# Antibody Fv design against a Streptomyces flavin oxidoreductase

The target is a flavin oxidoreductase from Streptomyces. Its binding site combines a partly hydrophobic helix, several strands and arginine-rich loops.

Target sequence: MLSDARPHNTTHPDRPTHAHGRRTMINRETFVELMSGVCSPVTVVTATTADGRPHGTTVSSLASLSLDPPLVSFALDRASRLLPHLQPGDRVGVNILGAHQRELASTFARRRGSGSKFDGVTWTLRAGLPYLPESAGWTAGHVERHVDGGDHILLVVGVEEAEPTLAAPLTYARRVFGTHTPLAVAS

Starting Fv: VH: QVQLVQSGAEVKKPGSSVKVSCRASGGDINNYAISWVRQAPGQGLEWMGGIRPVLDSTHYAQKFQGRVTITADASTSTAYMELSSLRSEDTAVYYCARLPELTSGIFSLDEEEDFYWGQGTLVTVSS VL: AIRMTQSPSSVSASVGDRVTITCRASQSVKDYLAWYQQKPGKAPKLLIYSASSLESGVPSRFSGSGSGTDFTLTISSLQPEDFATYYCQQSYSEEETFGPGTKVDIK

Modelled complex:
């Protein structure tokens, strides 16, 4: 069920032309508040341009999509500076951040002027993609397709490499960074 | 580097309409939310409305609802603002801009964003 | 629409002074608040976004703080080029709104 955010006095007796409405959508403030409460993994998605320069941005929408074939997904803002380097067929790295890497999450989330986000960051190439050492996990592959998602593009990625770790993951919920802690066993 | 270039100054009579253009160069306007903001002489900034062209989504300030129409032409990377039934108090500099906005992503509060203002267009309404 | 107010409406200050400008929203805007500097005849220039994030190329003497309804722009040591009008703007609601402005004049 959708709720209409229009005010209770949306009368317009002067114009019958407004008879057919679009589907009622949640107001954006309520939507943002809901989604801020969803606990999400924190990643840095990376690419290398044809001229060898690294790019990356913080992404909190990583999800597993398919086992056969192995696919993951994540979304980028249509205006993202990373998106032009992640067209179908392009290679992509996903650095799943560990609980100790909160500062990297902040660095790659911020807009940078003429400088590179990689300035002052320890990183290496792994299979030609920017890798952030001591991450909680790594995966790399190629972009299979873009899916239109409104103000974002959903990228579907065919996974070619994966390295799981036992490191505690970095999470974000209610605008606070955290980690996963097992629940206590009832006695 | 994206630049927003606006059409030139206009002099209008009361009761007429004005349409101001805003062309993006060095980038594609379709991927941006573009706002229109005006400033009367000696006064503050007043948000009028905005458009996200790829979604064909427009929003207007309640004060201007019914008098303002904001559109975009993807093929020319140009946004337009048309204000009708002009009065003398509509004399102002009109800006197009990409402003900070509420984002829908969980972390997108701090995602990369570029913010730009056009140079402004003076619209004078006089008899 | 969310009403924005600013205090003071104007301030006279000398080069080197610490200047503090406040902005208040009629309801919470979380941290979706921006600060702009505007000089006569020019478009506004973004200084601060997300309440406290400094825009690229903006001198570090500018800082922003606050969340919810109360926000502050601080200029730690006023420079000659800082005499201007400063506006806050909320982007939390669909109808974005600006504060009325604070003029910073030379004493």
């Amino acid at each position: 069920m959708l709720s209409d955010a229009r005010p209770h006095n949306t009368t317009h007796p002067d114009r019958p032309t407004h008879a057919h409405g679009r589907r009622t959508m949640i107001n954006r403030e309520t939507f943002v508040e809901l989604m801020s409460g969803v606990c999400s993994p924190v990643t840095v998605v990376t690419a290398t341009t044809a001229d060898g320069r690294p790019h990356g941005t913080t992404v909190s929408s990583l999800a597993s999509l398919s086992l056969d074939p192995p696919l993951v997904s994540f979304a980028l803002d249509r205006a993202s500076r990373l998106l032009p380097h992640l067209q179908p067929g392009d290679r992509v790295g996903v650095n799943i951040l560990g609980a100790h890497q909160r500062e990297l999450a902040s660095t790659f989330a911020r807009r940078r002027g003429s400088g590179s986000k990689f300035d002052g960051v320890t990183w290496t190439l792994r299979a030609g993609l920017p890798y952030l050492p001591e991450s909680a996990g790594w995966t790399a592959g190629h972009v299979e397709r873009h899916v239109d998602g409104g103000d974002h593009i959903l990228l579907v990625v065919g996974v070619e490499e994966a390295e799981p770790t036992l490191a505690a993951p970095l999470t974000y919920a209610r605008r606070v960074f955290g980690t996963h802690t097992p629940l206590a066993v009832a006695s | 580097q994206v630049q927003l270039v606006q059409s030139g100054a206009e002099v209008k009579k009361p009761g007429s309409s004005v349409k101001v253009s805003c062309r993006a160069s060095g980038g594609d306007i379709n991927n941006y939310a573009i706002s229109w903001v005006r400033q009367a002489p000696g006064q503050g900034l007043e948000w009028m409305g905005g458009i996200r062209p790829v979604l064909d989504s427009t929003h207007y300030a309640q004060k201007f609802q019914g008098r303002v129409t904001i559109t975009a032409d993807a093929s020319t990377s140009t946004a337009y603002m048309e204000l009708s039934s002009l009065r003398s108090e509509d004399t102002a500099v009109y800006y197009c801009a990409r402003l900070p906005e509420l984002t829908s992503g969980i972390f997108s509060l701090d995602e990369e964003e570029d913010f730009y203002w056009g140079q402004g267009t003076l619209v004078t309404v006089s008899s | 629409a969310i009403r924005m107010t600013q205090s003071p409406s104007s301030v006279s200050a000398s080069v080197g002074d610490r200047v503090t400008i406040t902005c208040r929203a009629s309801q919470s805007v979380k941290d979706y608040l921006a600060w702009y500097q505007q000089k006569p005849g020019k478009a506004p220039k973004l200084l601060i976004y997300s309440a406290s994030s400094l825009e690229s190329g903006v001198p570090s003497r500018f800082s922003g703080s606050g969340s919810g309804t109360d926000f502050t722009l601080t200029i730690s040591s006023l420079q000659p080029e800082d005499f201007a009008t400063y506006y806050c703007q909320q982007s939390y609601s669909e109808e974005e709104t600006f504060g009325p402005g604070t003029k910073v004049d030379i004493k």

HC and LC mark the binder's heavy and light chains; unmarked residues are the target's. Numbering is sequential along each chain. All structures and binding changes are computed, not measured. Each mutant is built on and compared with the best design so far.

## 1. HC L55F/LC Y92V

Following HC L55F/LC Y92V, the Fv is predicted to bind far more weakly. Originally, HC Leu55 (CDR-H2) rests against Gly150 and Asp151, and LC Tyr92 (CDR-L3) against Glu29. The mutant has no reliable pose, so contacts cannot explain the loss. The starting design stays.

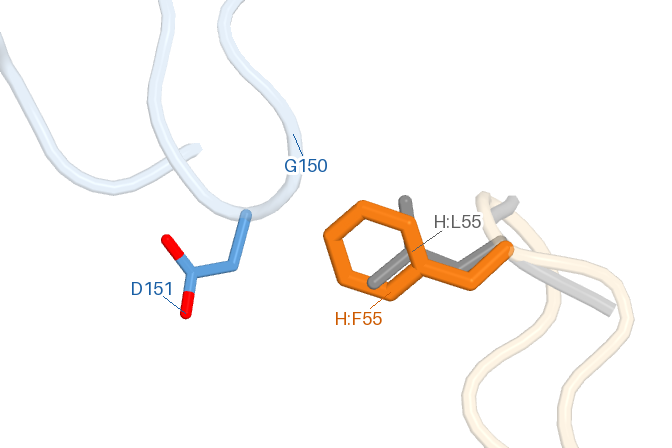
HC L55F near Gly150 and Asp151, with the old side chain gray, the new one orange and target residues blue. Here and below, any dashes link polar atoms that lie close in one sampled model; some don't hold up in repeat predictions, and the text doesn't count them.

## 2. HC F107I/E112D

HC F107I/E112D, in CDR-H3, is predicted to roughly preserve affinity. HC Ile107 only grazes the Ser60 region, as phenylalanine did. Despite a shifted pose, the shorter HC Asp112 keeps the Lys117 salt bridge and Arg81 packing, which may explain the tolerance. Neither edit is kept.

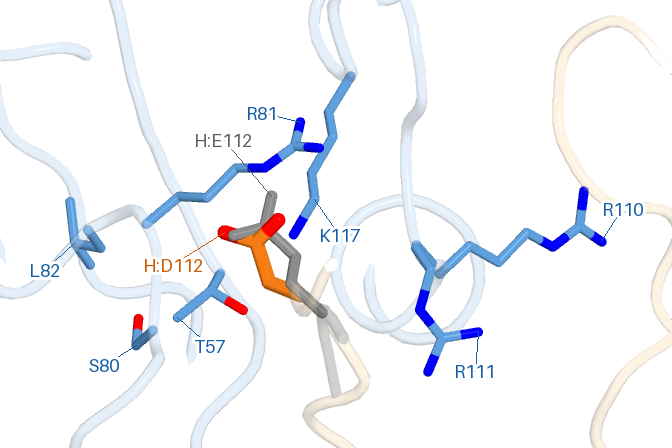
HC E112D with Arg81, Arg111 and Lys117.

## 3. HC F107L/LC S56A

With HC F107L/LC S56A, predicted binding stays about level. HC Leu107 remains marginal at Ser60, and the pose shifts. Removing the hydroxyl of LC Ser56 (CDR-L2) costs its hydrogen bond to the Gly113 backbone, which appears dispensable. Both edits are dropped.

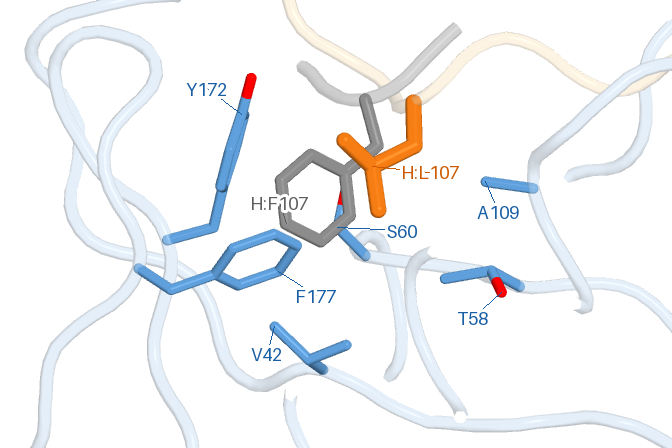
HC F107L with Val42, Ser60, Tyr172 and Phe177.

## 4. HC E113V/LC K30L/Y32F

After HC E113V/LC K30L/Y32F, the Fv is expected to bind more strongly. HC Val113 retains the backbone hydrogen bond to Arg111 and adds nonpolar contact with Ala79. In CDR-L1, LC Leu30 gives up lysine's salt bridge to Glu33, while LC Phe32 stays peripheral. Elsewhere, HC Asp110 hydrogen-bonds to Thr58, HC Glu111 to His152, and HC Glu112 pairs with Arg81. A better-seated CDR-H3 may be responsible, though no edit is isolated. This becomes the best design so far.

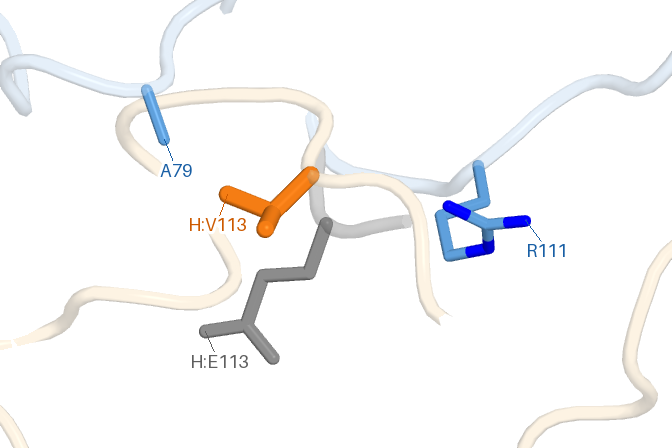
HC E113V with Ala79 and Arg111.

## 5. HC I106G/LC S91Y

HC I106G/LC S91Y leaves modelled affinity about unchanged. HC Ile106 only skims Ser60 in this background, so glycine probably sacrifices little. LC Tyr91 turns a faint Arg28 contact into a backbone hydrogen bond, while HC Glu111 loses its bond to His152. The edits are not retained.

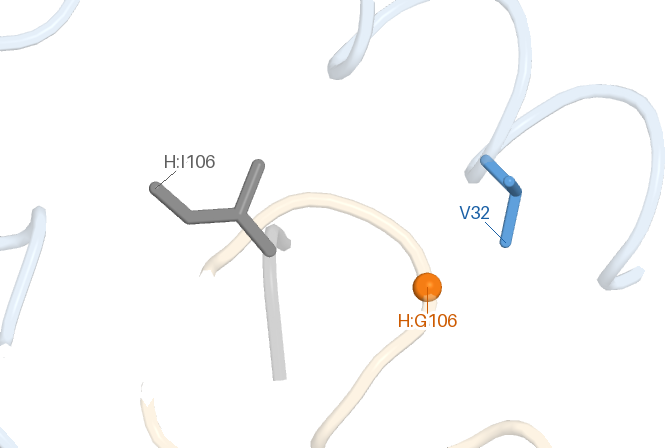
HC I106G near Val32, with the old binder overlaid on the new pose.

## 6. LC Y92T/S93L

Given LC Y92T/S93L, predicted binding drops. The smaller LC Thr92 still meets Glu29 and adds a hydrogen bond to it; LC Leu93, like serine, only brushes Arg28. Hydrogen bonds from HC Asp110 to Thr58 and LC Tyr49 to Arg111 disappear, perhaps outweighing the local gain. The mutant is set aside.

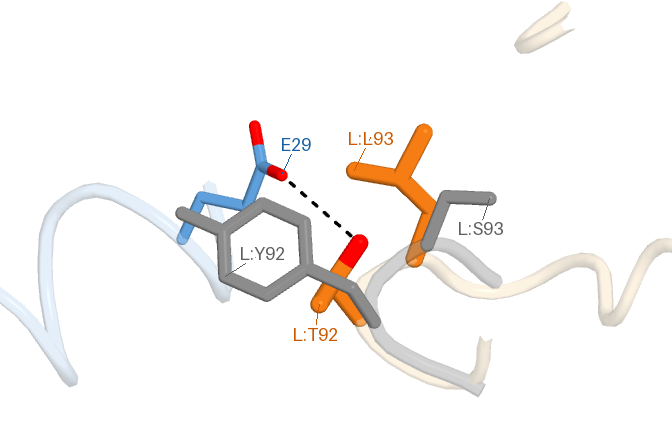
LC Y92T/S93L beside Glu29.

## 7. HC F107D/LC Y92L

With HC F107D/LC Y92L, the Fv is predicted to bind more strongly. HC Asp107 replaces aromatic packing on His152 with a hydrogen bond. LC Leu92 keeps the Glu29 contact, reaches Val32 and hydrogen-bonds through its backbone to Arg28; a flexible aliphatic side chain plausibly suits this helix face. The pose shifts, moving HC Glu111 away from the like-charged Asp77 but also from His152. Both edits carry forward.

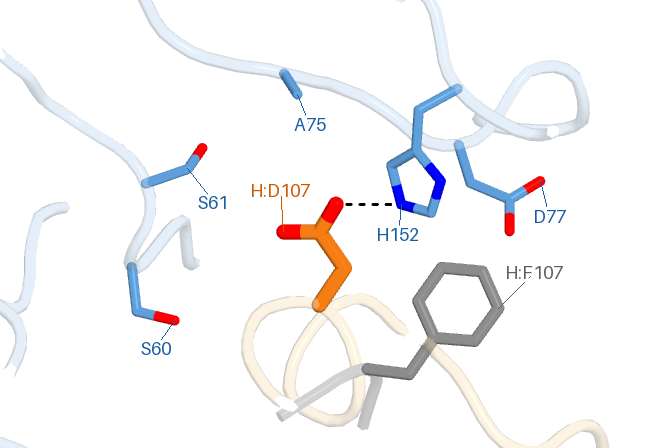
HC F107D with Ser60, Asp77 and His152.

## 8. HC R52N/L109Y

HC R52N/L109Y is computed to lower affinity. HC Arg52 (CDR-H2) lay against Asp151, and HC Leu109 (CDR-H3) against Thr58 and Tyr172. Neither replacement holds a stable contact: asparagine may be too short, or tyrosine too bulky. Both are discarded.

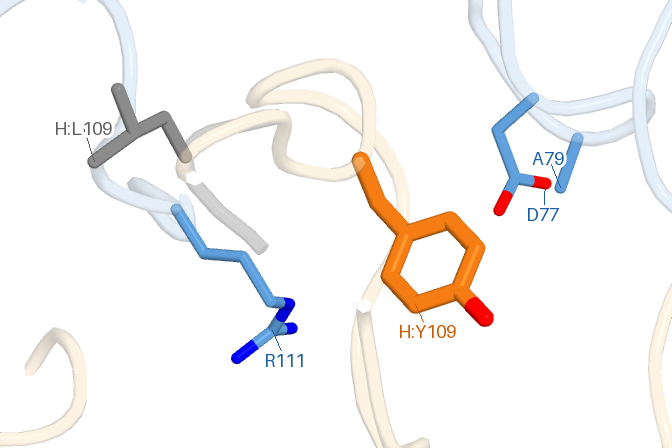
HC L109Y with Asp77, Ala79 and Arg111, the old binder overlaid on the new pose.

## 9. HC S104P/E112W

Given HC S104P/E112W, predicted binding rises. Where serine hardly reached Phe31 and Met35, HC Pro104 nestles against Val32 and Met35, and its backbone hydrogen-bonds to Arg175. HC Trp112 still lies against Arg81 but forfeits the salt bridges to Arg81 and Lys117. In the shifted pose, HC Thr103 also bonds to Arg175 and HC Ile106 reaches Val42. Proline may brace the loop favorably, though its share cannot be separated from tryptophan's. Both edits are kept.

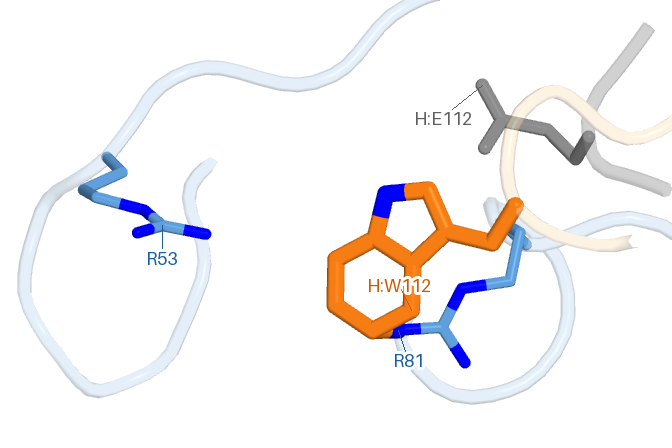
HC E112W with Arg53 and Arg81, the old binder overlaid on the new pose.

## 10. HC E101K/L102P

Following HC E101K/L102P, modelled binding is stronger. HC Glu101 sat near the like-charged Asp77; lysine removes that apparent repulsion without forming a lasting contact. HC Leu102 had lost touch with the target, whereas proline sits against Arg28 and Val32. LC Glu94 also gains a salt bridge to Arg28. Charge relief, loop shape or both could contribute. This is now the best design so far.

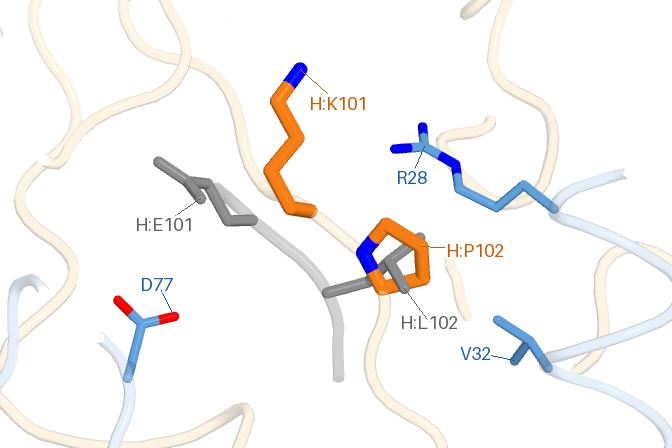
HC E101K/L102P with Arg28, Val32 and Asp77.

## 11. HC R52I/F115Y/LC F32G

HC R52I/F115Y/LC F32G is predicted to reduce affinity. LC Gly32 has no ring to lay against Val32 and Arg175, and HC Tyr115 loses phenylalanine's contact with Arg111. HC Ile52 only grazes Asp151, replacing an arginine that was already disengaged. HC Pro102 also leaves the helix. Lost aromatic packing is a likely cause, and the edits are dropped.

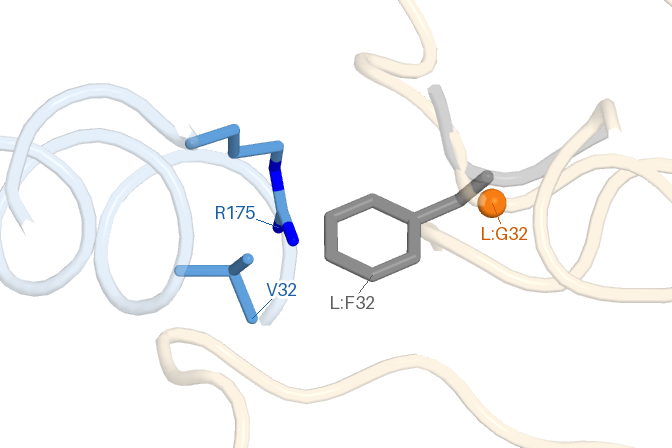
LC F32G with Val32 and Arg175.

## 12. HC P102I/D114Y

With HC P102I/D114Y, predicted binding falls sharply. HC Ile102 meets Glu29 and Val32 rather than Arg28 and Val32. Neutral HC Tyr114 cannot make aspartate's salt bridge to Arg111 and scarcely reaches it. The Fv adopts a different pose, possibly from losing that charge pair, proline's constraint or both. Neither edit is kept.

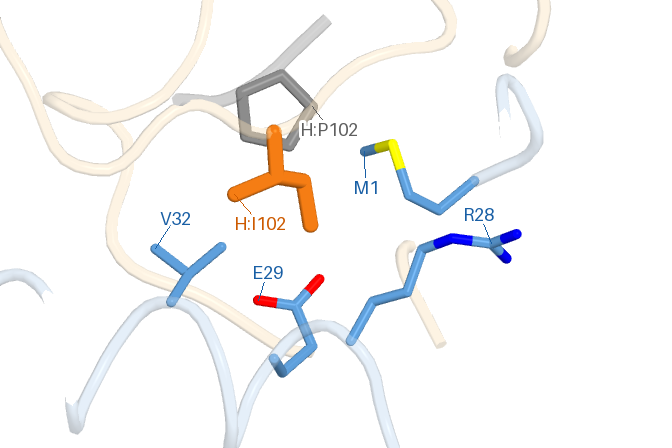
HC P102I with Arg28, Glu29 and Val32.

## 13. HC L55V/T103V

After HC L55V/T103V, the Fv is expected to bind about as strongly as before. The shorter HC Val55 keeps Gly150 but loses Asp151. HC Val103 preserves the Arg175 hydrogen bond, which uses the backbone and needs no threonine hydroxyl. The best design so far stands.

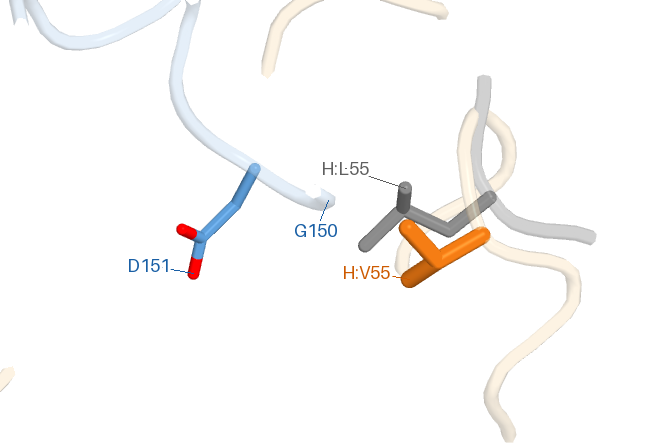
HC L55V with Gly150 and Asp151.

## 14. HC I106T/LC F32D

HC I106T/LC F32D is predicted to lower affinity greatly. HC Ile106 by now packs among Val42, Thr58, Tyr172 and Phe177 and bonds to Ser60; the smaller, polar threonine only skims Ser60. LC Asp32 trades packing on Val32 and Arg175 for an Arg175 salt bridge, while HC Pro104 and HC Gly105 lose their backbone bonds to that arginine. The new charge pair apparently cannot compensate. Both edits are discarded.

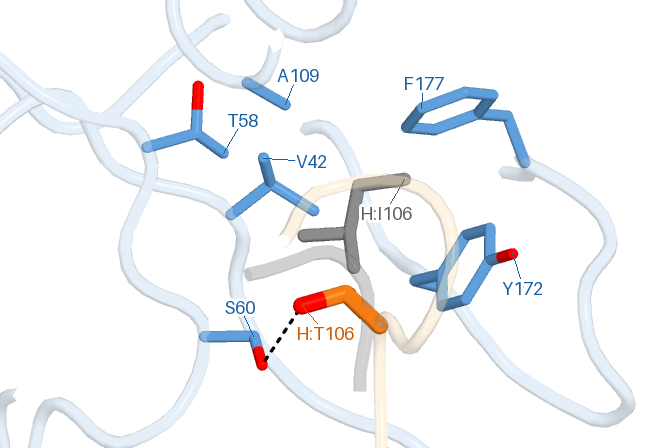
HC I106T with Val42, Thr58, Ser60, Tyr172 and Phe177.

## Best design overall

Mutant 10 is the overall best, with a confidently modelled interface and far stronger predicted binding than the start. It carries HC E101K/L102P/S104P/F107D/E112W/E113V and LC K30L/Y32F/Y92L.

Final Fv: VH: QVQLVQSGAEVKKPGSSVKVSCRASGGDINNYAISWVRQAPGQGLEWMGGIRPVLDSTHYAQKFQGRVTITADASTSTAYMELSSLRSEDTAVYYCARLPKPTPGIDSLDEWVDFYWGQGTLVTVSS VL: AIRMTQSPSSVSASVGDRVTITCRASQSVLDFLAWYQQKPGKAPKLLIYSASSLESGVPSRFSGSGSGTDFTLTISSLQPEDFATYYCQQSLSEEETFGPGTKVDIK

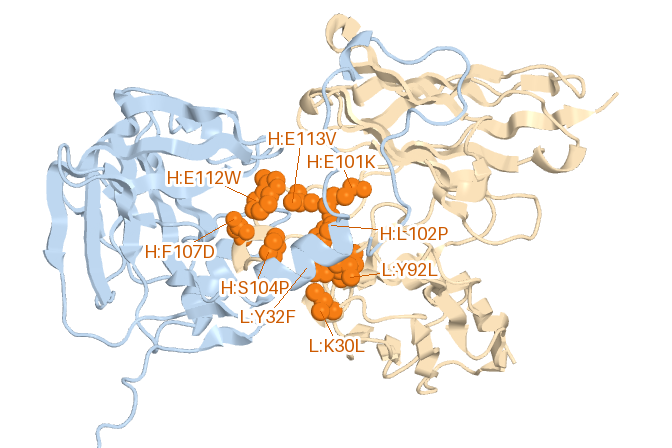
The final complex, with the target pale blue, the binder pale orange and changed side chains as orange spheres.

## What the target wants

Because edits came in groups, individual preferences are inferences. The predictions favor nonpolar cover for Val32 and Met35, supplied by HC Pro102, HC Pro104, LC Phe32 and LC Leu92. They also favor a hydrophobic HC Ile106 against Val42, Tyr172 and Phe177, although glycine is tolerated before that packing forms.

The target's arginines are best met with a mixture of contacts. Arg175 takes backbone hydrogen bonds from HC 103–105, plus LC Asp31 and LC Phe32. Arg111 pairs with HC Asp114 and LC Glu55 and packs against HC Phe115. Arg28 takes the CDR-L3 backbone, LC Glu94 and LC Glu96. Near Ala79, HC Trp112 and HC Val113 suggest that acids are not needed everywhere.

The predictions argue against placing an acid near Asp77, removing the ring at LC 32, making the packed HC 106 polar, or giving up HC Pro102 and HC Asp114 together. An added hydrogen bond or salt bridge does not appear to repay disruption of the surrounding interface.